Client: Which surface of the target, Cyanovirin-N from Roridomyces roridus, does this 89-residue minibinder cover?
Target sequence: MSFSQSSEDIRMEGPVLHARCRDEEGNWHHSSLNLNDFLGNNDGRLDPEGSNFFETCSGCGMNGSSIIAVLRQVDGSYDEVVMDLDQLIGNDNGRLVRA
Starting binder: NEARERNERFQERLDELKAAVSPEDRRRLKEFARALLERSGKSSIFNFSDEEKEELFAVFLEVHPGADVEDPVERAIIMMLLNYFLQQQ

Consultant: It covers a short helical stretch, F54 to T56, the adjoining C57, and strands spanning S58 to N63, I68 to V70 and S77 to V82. The binder approaches mainly with helices 1 and 4. All structures and binding effects here are computed predictions, with no experimental measurements behind them.

Client: In binder helix 1, R6 hydrogen-bonds to the backbone of target E55 and C57 and touches S58, while F10 rests on target G59 and V70. What about R to H at position 6 with F to L at position 10?

Consultant: The pair is predicted to be severely damaging. No reliable bound arrangement emerges. Histidine lacks arginine's reach and leucine covers less surface than phenylalanine, but either could be responsible.

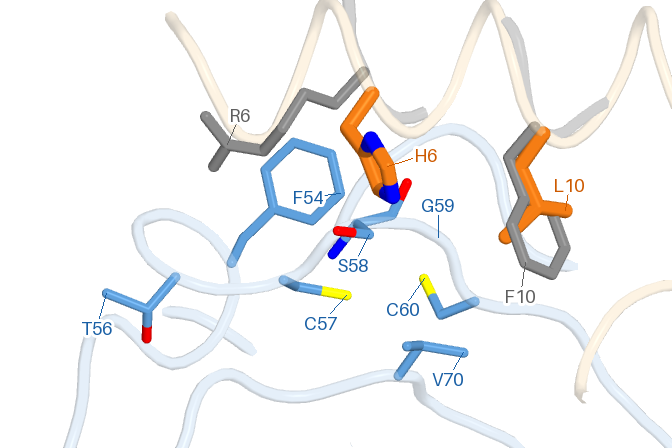
R to H at position 6 and F to L at position 10, overlaid on the earlier pose, with old side chains gray, new ones orange and target residues, including C57, G59 and V70, blue. Here and below, any dashes link polar atoms that lie close in one sampled model; the description keeps to bonds found in a majority of the models.

Client: Binder N7 lies against target F54 and hydrogen-bonds to the C60 backbone. How does N to S at position 7 fare?

Consultant: It is expected to hurt badly, and the binder's placement becomes uncertain. Serine can hydrogen-bond too, but may be too short to reach the backbone while covering F54.

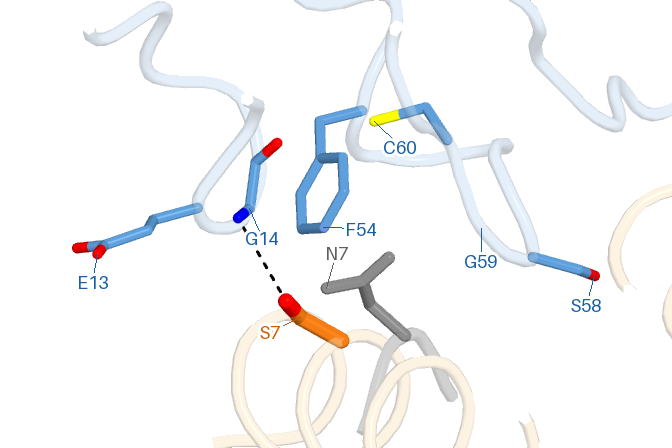
N to S at position 7, near target F54 and C60.

Client: Binder P72, in helix 4, touches target Y78. Suppose we combine P to V at position 72 with R to I at position 6, the arginine that bonds to the target backbone.

Consultant: That is computed to be highly unfavorable, with no dependable pose. Isoleucine's side chain cannot donate hydrogen bonds, a plausible cost, though the valine may contribute too.

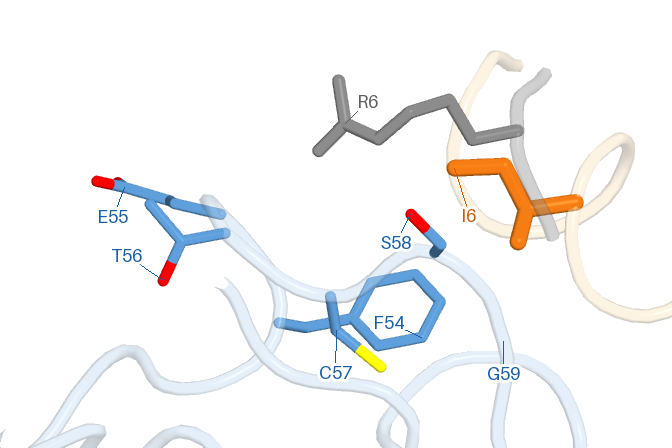
R to I at position 6, near target E55, C57 and S58.

Client: Binder M80, also in helix 4, contacts target I68. What does M to F at position 80 do?

Consultant: The modelled interaction gets stronger, making this the best design so far. The ring reaches target C60 and V70 as well as I68, and probably covers this nonpolar patch more fully. Elsewhere, binder N7 gains hydrogen bonds to the target backbone at C57 and G59, and binder S44 bonds to target N63, while binder Q11 loses its bond to C60.

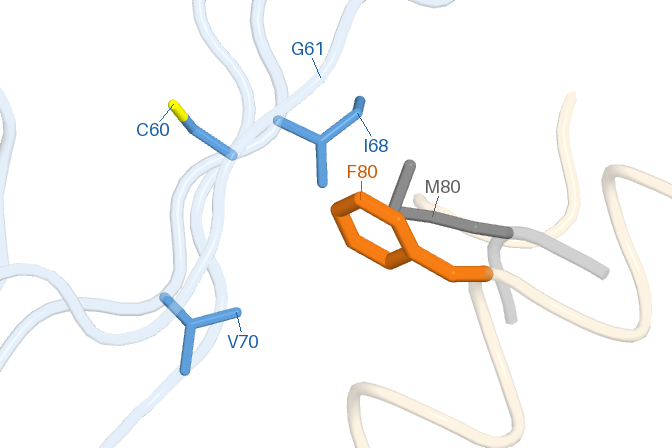
M to F at position 80, beside target C60, I68 and V70.

Client: With F80 kept, binder A3 touches target F54 and E55, and binder V73 touches target Y78. What about A to P at position 3 with V to T at position 73?

Consultant: Together they are predicted to be very damaging. Proline keeps alanine's contacts, but threonine only grazes Y78, and binder N7 loses its bonds to C57 and G59. Proline might disturb the start of the helix, or threonine might suit the ring poorly; this variant cannot separate the two.

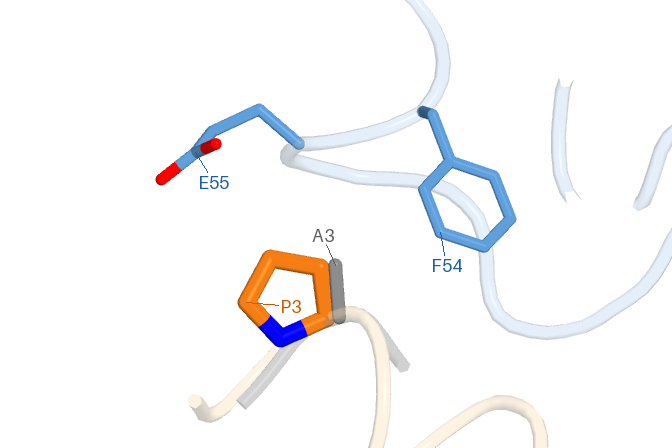
A to P at position 3, beside target F54 and E55.

Client: Binder A76, in helix 4, sits against target V70. And A to G at position 76?

Consultant: This is expected to help, and it joins F80 in the best design so far. Glycine only brushes target V70 and E80, but binder F80 now reaches target A69, and binder K53 settles against target E80. Glycine usually destabilizes a helix, yet here losing a methyl group may let its neighbors fit closer.

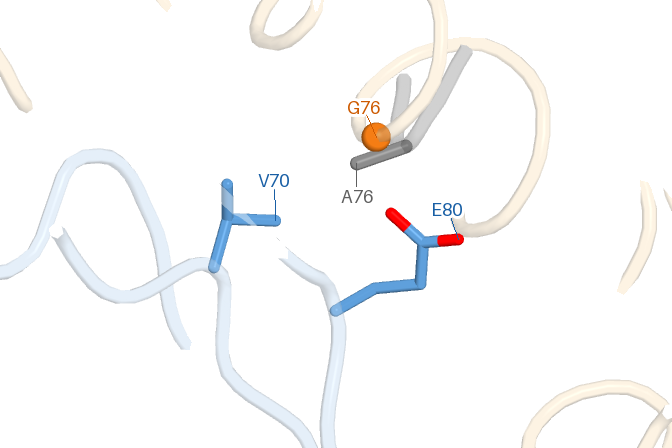
A to G at position 76, near target V70 and E80.

Client: Binder N7 now touches target F54 and bonds to C57 and G59, while binder F10 covers target S58, G59 and V70. What follows from N to L at position 7 with F to Q at position 10?

Consultant: The modelled interaction gets far weaker, and no trustworthy pose is found. Leucine removes a hydrogen-bonding amide, while glutamine puts one where a ring met nonpolar surface. Either mismatch could explain it.

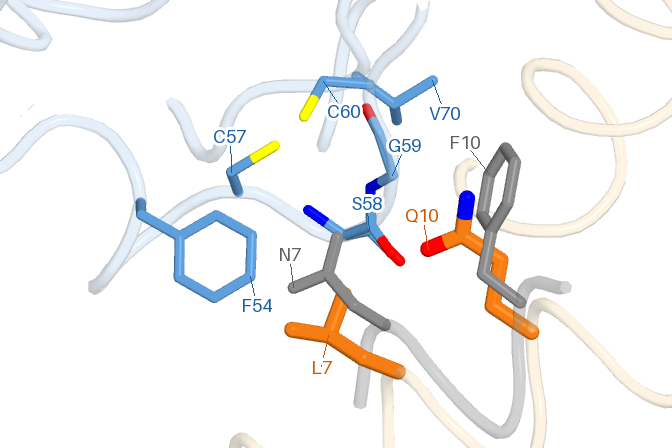
N to L at position 7 and F to Q at position 10, overlaid on the earlier pose near target F54, G59 and V70.

Client: Binder N83, in helix 4, hydrogen-bonds to target N63, and binder A3 still meets target F54 and E55. How about A to S at position 3 with N to H at position 83?

Consultant: The combination is computed to be strongly unfavorable, leaving the binding arrangement unresolved. Serine adds polarity beside an aromatic ring, and histidine may not reproduce asparagine's bonding geometry, but their separate effects are unknown.

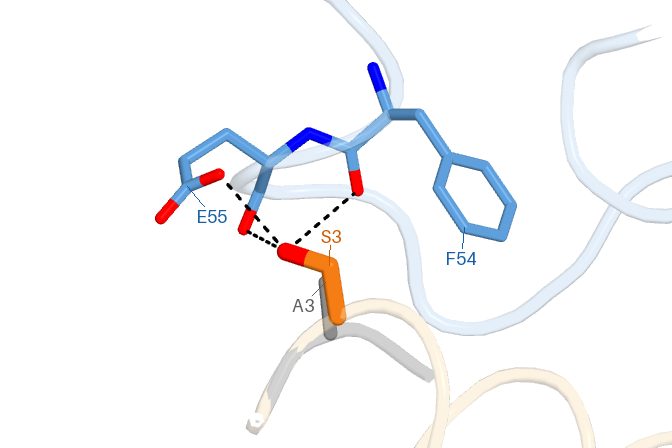
A to S at position 3, near target F54 and E55.

Client: What about V to T at position 73 alone, where the binder's valine leans on target Y78?

Consultant: It is predicted to be damaging. Threonine makes no consistent target contact. Binder K53 stops nestling against target E80 and gains a salt bridge to target D79, and binder N7 picks up target S58, without making up the loss. Threonine has nearly valine's shape, so the likely problem is a hydroxyl replacing a methyl beside the ring.

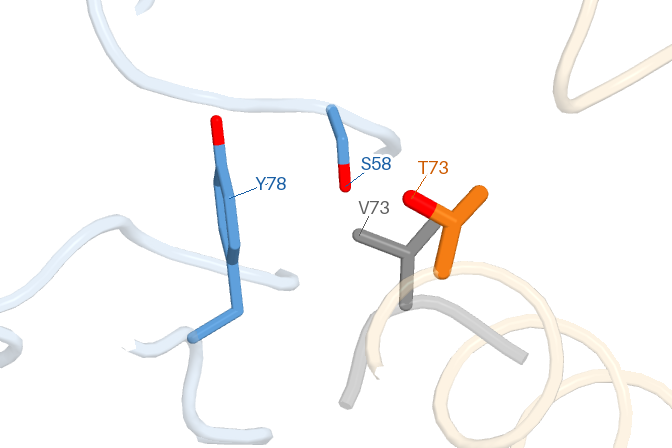
V to T at position 73, near target S58 and Y78.

Client: And N to Q at position 7, lengthening the binder side chain that touches target F54 and bonds to C57 and G59?

Consultant: Expect that to hurt a great deal. Glutamine keeps F54 but loses the backbone bonds. Binder R6 also loses its hold on target C57 and S58, although binder N83 gains contact with target N63. The extra carbon seems to fit poorly and unsettle the neighboring arginine.

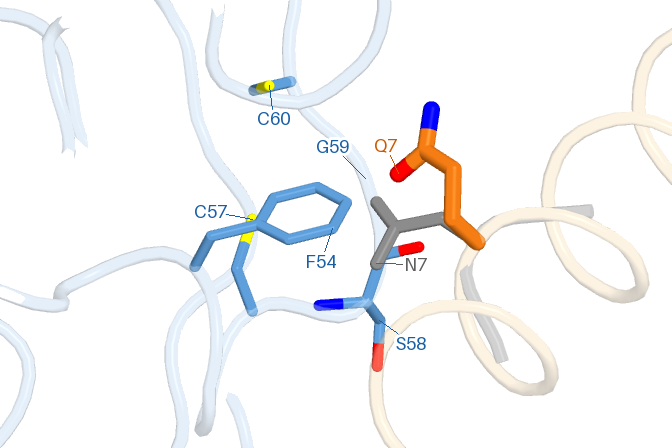
N to Q at position 7, near target F54, C57 and G59.

Client: Binder R4, in helix 1, hardly reaches target F54, and binder P72 rests on target Y78. What about R to S at position 4 with P to R at position 72?

Consultant: These are predicted to be advantageous, and both enter the best design so far. Serine stays just as marginal. The new arginine keeps contact with Y78, hydrogen-bonds to its backbone and forms a salt bridge with target D79. A long, positive side chain suits an aromatic ring beside an acid, though this variant alone cannot assign the credit.

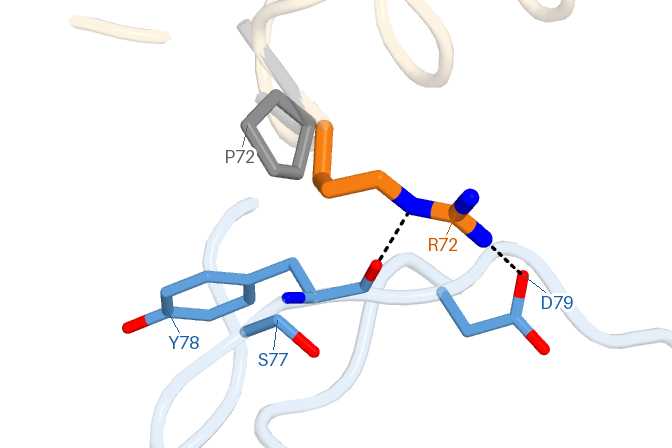
P to R at position 72, beside target Y78 and D79.

Client: From there, take A to P at position 3, where alanine touches target F54, with R to A at position 72, where arginine engages target Y78 and D79.

Consultant: The modelled interaction weakens. Proline touches both F54 and E55, and binder V73 gains target S58. Alanine still meets Y78 but makes neither the hydrogen bond nor the salt bridge, which is the likelier cost.

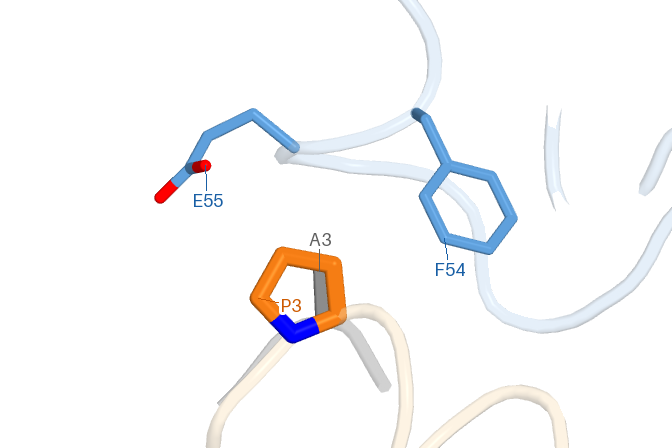
A to P at position 3, beside target F54 and E55.

Client: In the best design so far, binder A3 and N7 both touch target F54, and N7 no longer shows its backbone bonds. What if A to P at position 3 accompanies N to Q at position 7?

Consultant: That pairing is computed to be unfavorable. Both keep F54 and proline adds E55, but binder R6 loses target S58. It lost that contact with the earlier glutamine too, which hints at position 7 without clearing proline.

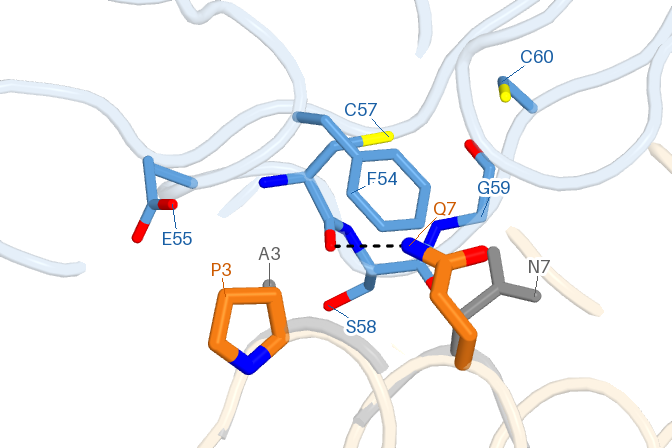
N to Q at position 7 and A to P at position 3, near target F54, E55 and S58.

Client: How does R to A at position 72 do by itself, replacing the binder's link to target Y78 and D79?

Consultant: It is predicted to be heavily damaging. Only the nonpolar contact with Y78 remains, supporting the idea that arginine's polar interactions drove the earlier gain. The contacts do not clearly explain why the loss is milder with proline at position 3.

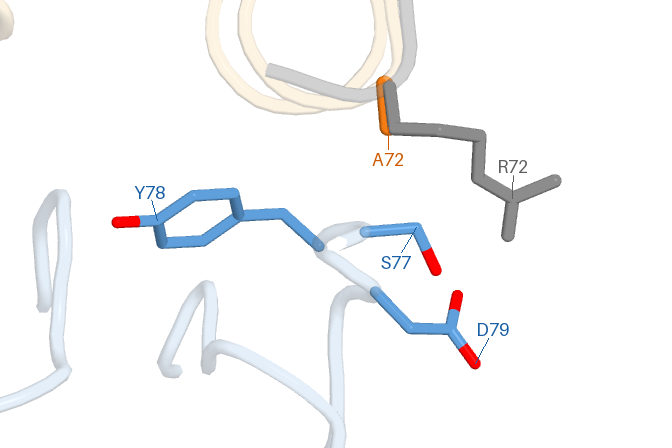
R to A at position 72, near target Y78 and D79.

Client: Binder V73 still touches target Y78, now with arginine next door. What does V to T at position 73 do in this setting?

Consultant: The modelled interaction gets much weaker. Threonine only skims target S58 and Y78, and binder N83 loses its hydrogen bond to target N63. Again, a nonpolar side chain appears better suited to this ring.

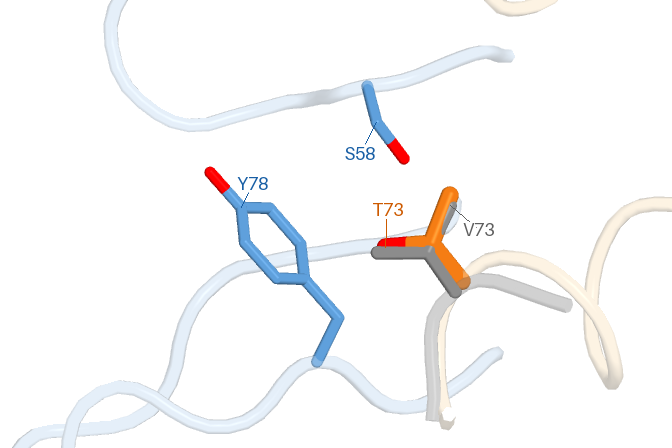
V to T at position 73, near target S58 and Y78.

Client: And N to Q at position 7 alone, now that the binder's asparagine simply lies against target F54?

Consultant: It is expected to hurt. Glutamine also touches F54, so the contacts offer no explanation. With serine faring poorly earlier, asparagine's particular length may matter.

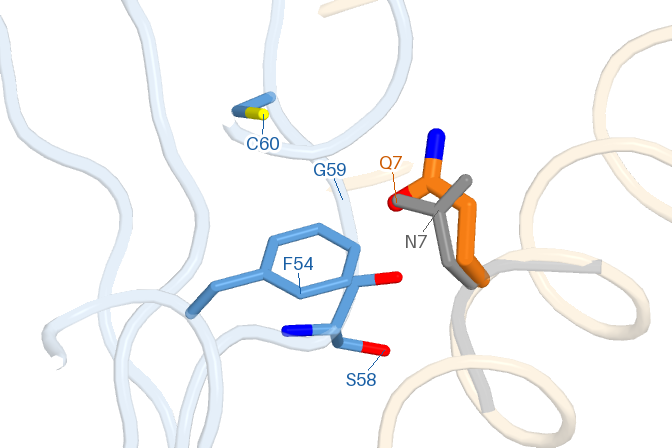
N to Q at position 7, near target F54 and S58.

Client: Which design comes out best overall, and what does this target want?

Consultant: The best carries M to F at position 80, A to G at position 76, R to S at position 4 and P to R at position 72. Its predicted binding is far better than the start's, with a confidently modelled interface.
Final binder: NEASERNERFQERLDELKAAVSPEDRRRLKEFARALLERSGKSSIFNFSDEEKEELFAVFLEVHPGADVEDRVERGIIMFLLNYFLQQQ

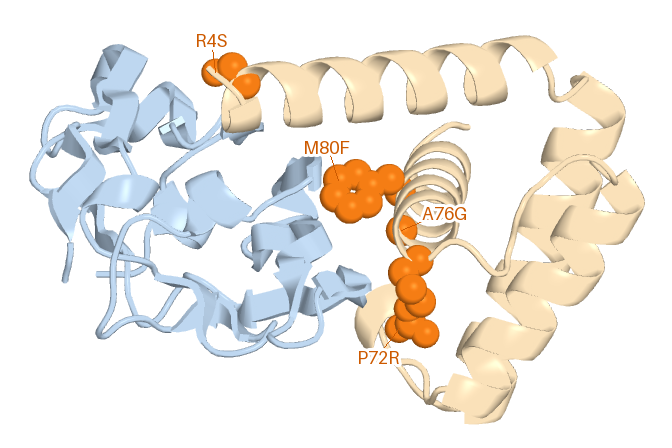
The whole final complex, with the target pale blue, the binder pale orange and side chains that differ from the start as orange spheres.

Consultant: The predictions favor an aromatic ring at binder position 80 over target C60, I68 and V70, with glycine at 76 apparently making room. They favor arginine at binder position 72 for target Y78 and D79, nonpolar valine at 73, and asparagine at 7 against target F54.

Binder R6 bonding to the target backbone, F10 over target G59 and V70, A3 by target F54 and N83 bonding to target N63 also look worth keeping, though they were changed only in pairs. Binder F46 on target I68 and V82, and the salt bridge from binder K53 to target E80, contribute contacts but are untested. The predictions argue against serine or glutamine at binder position 7, alanine at 72 and threonine at 73.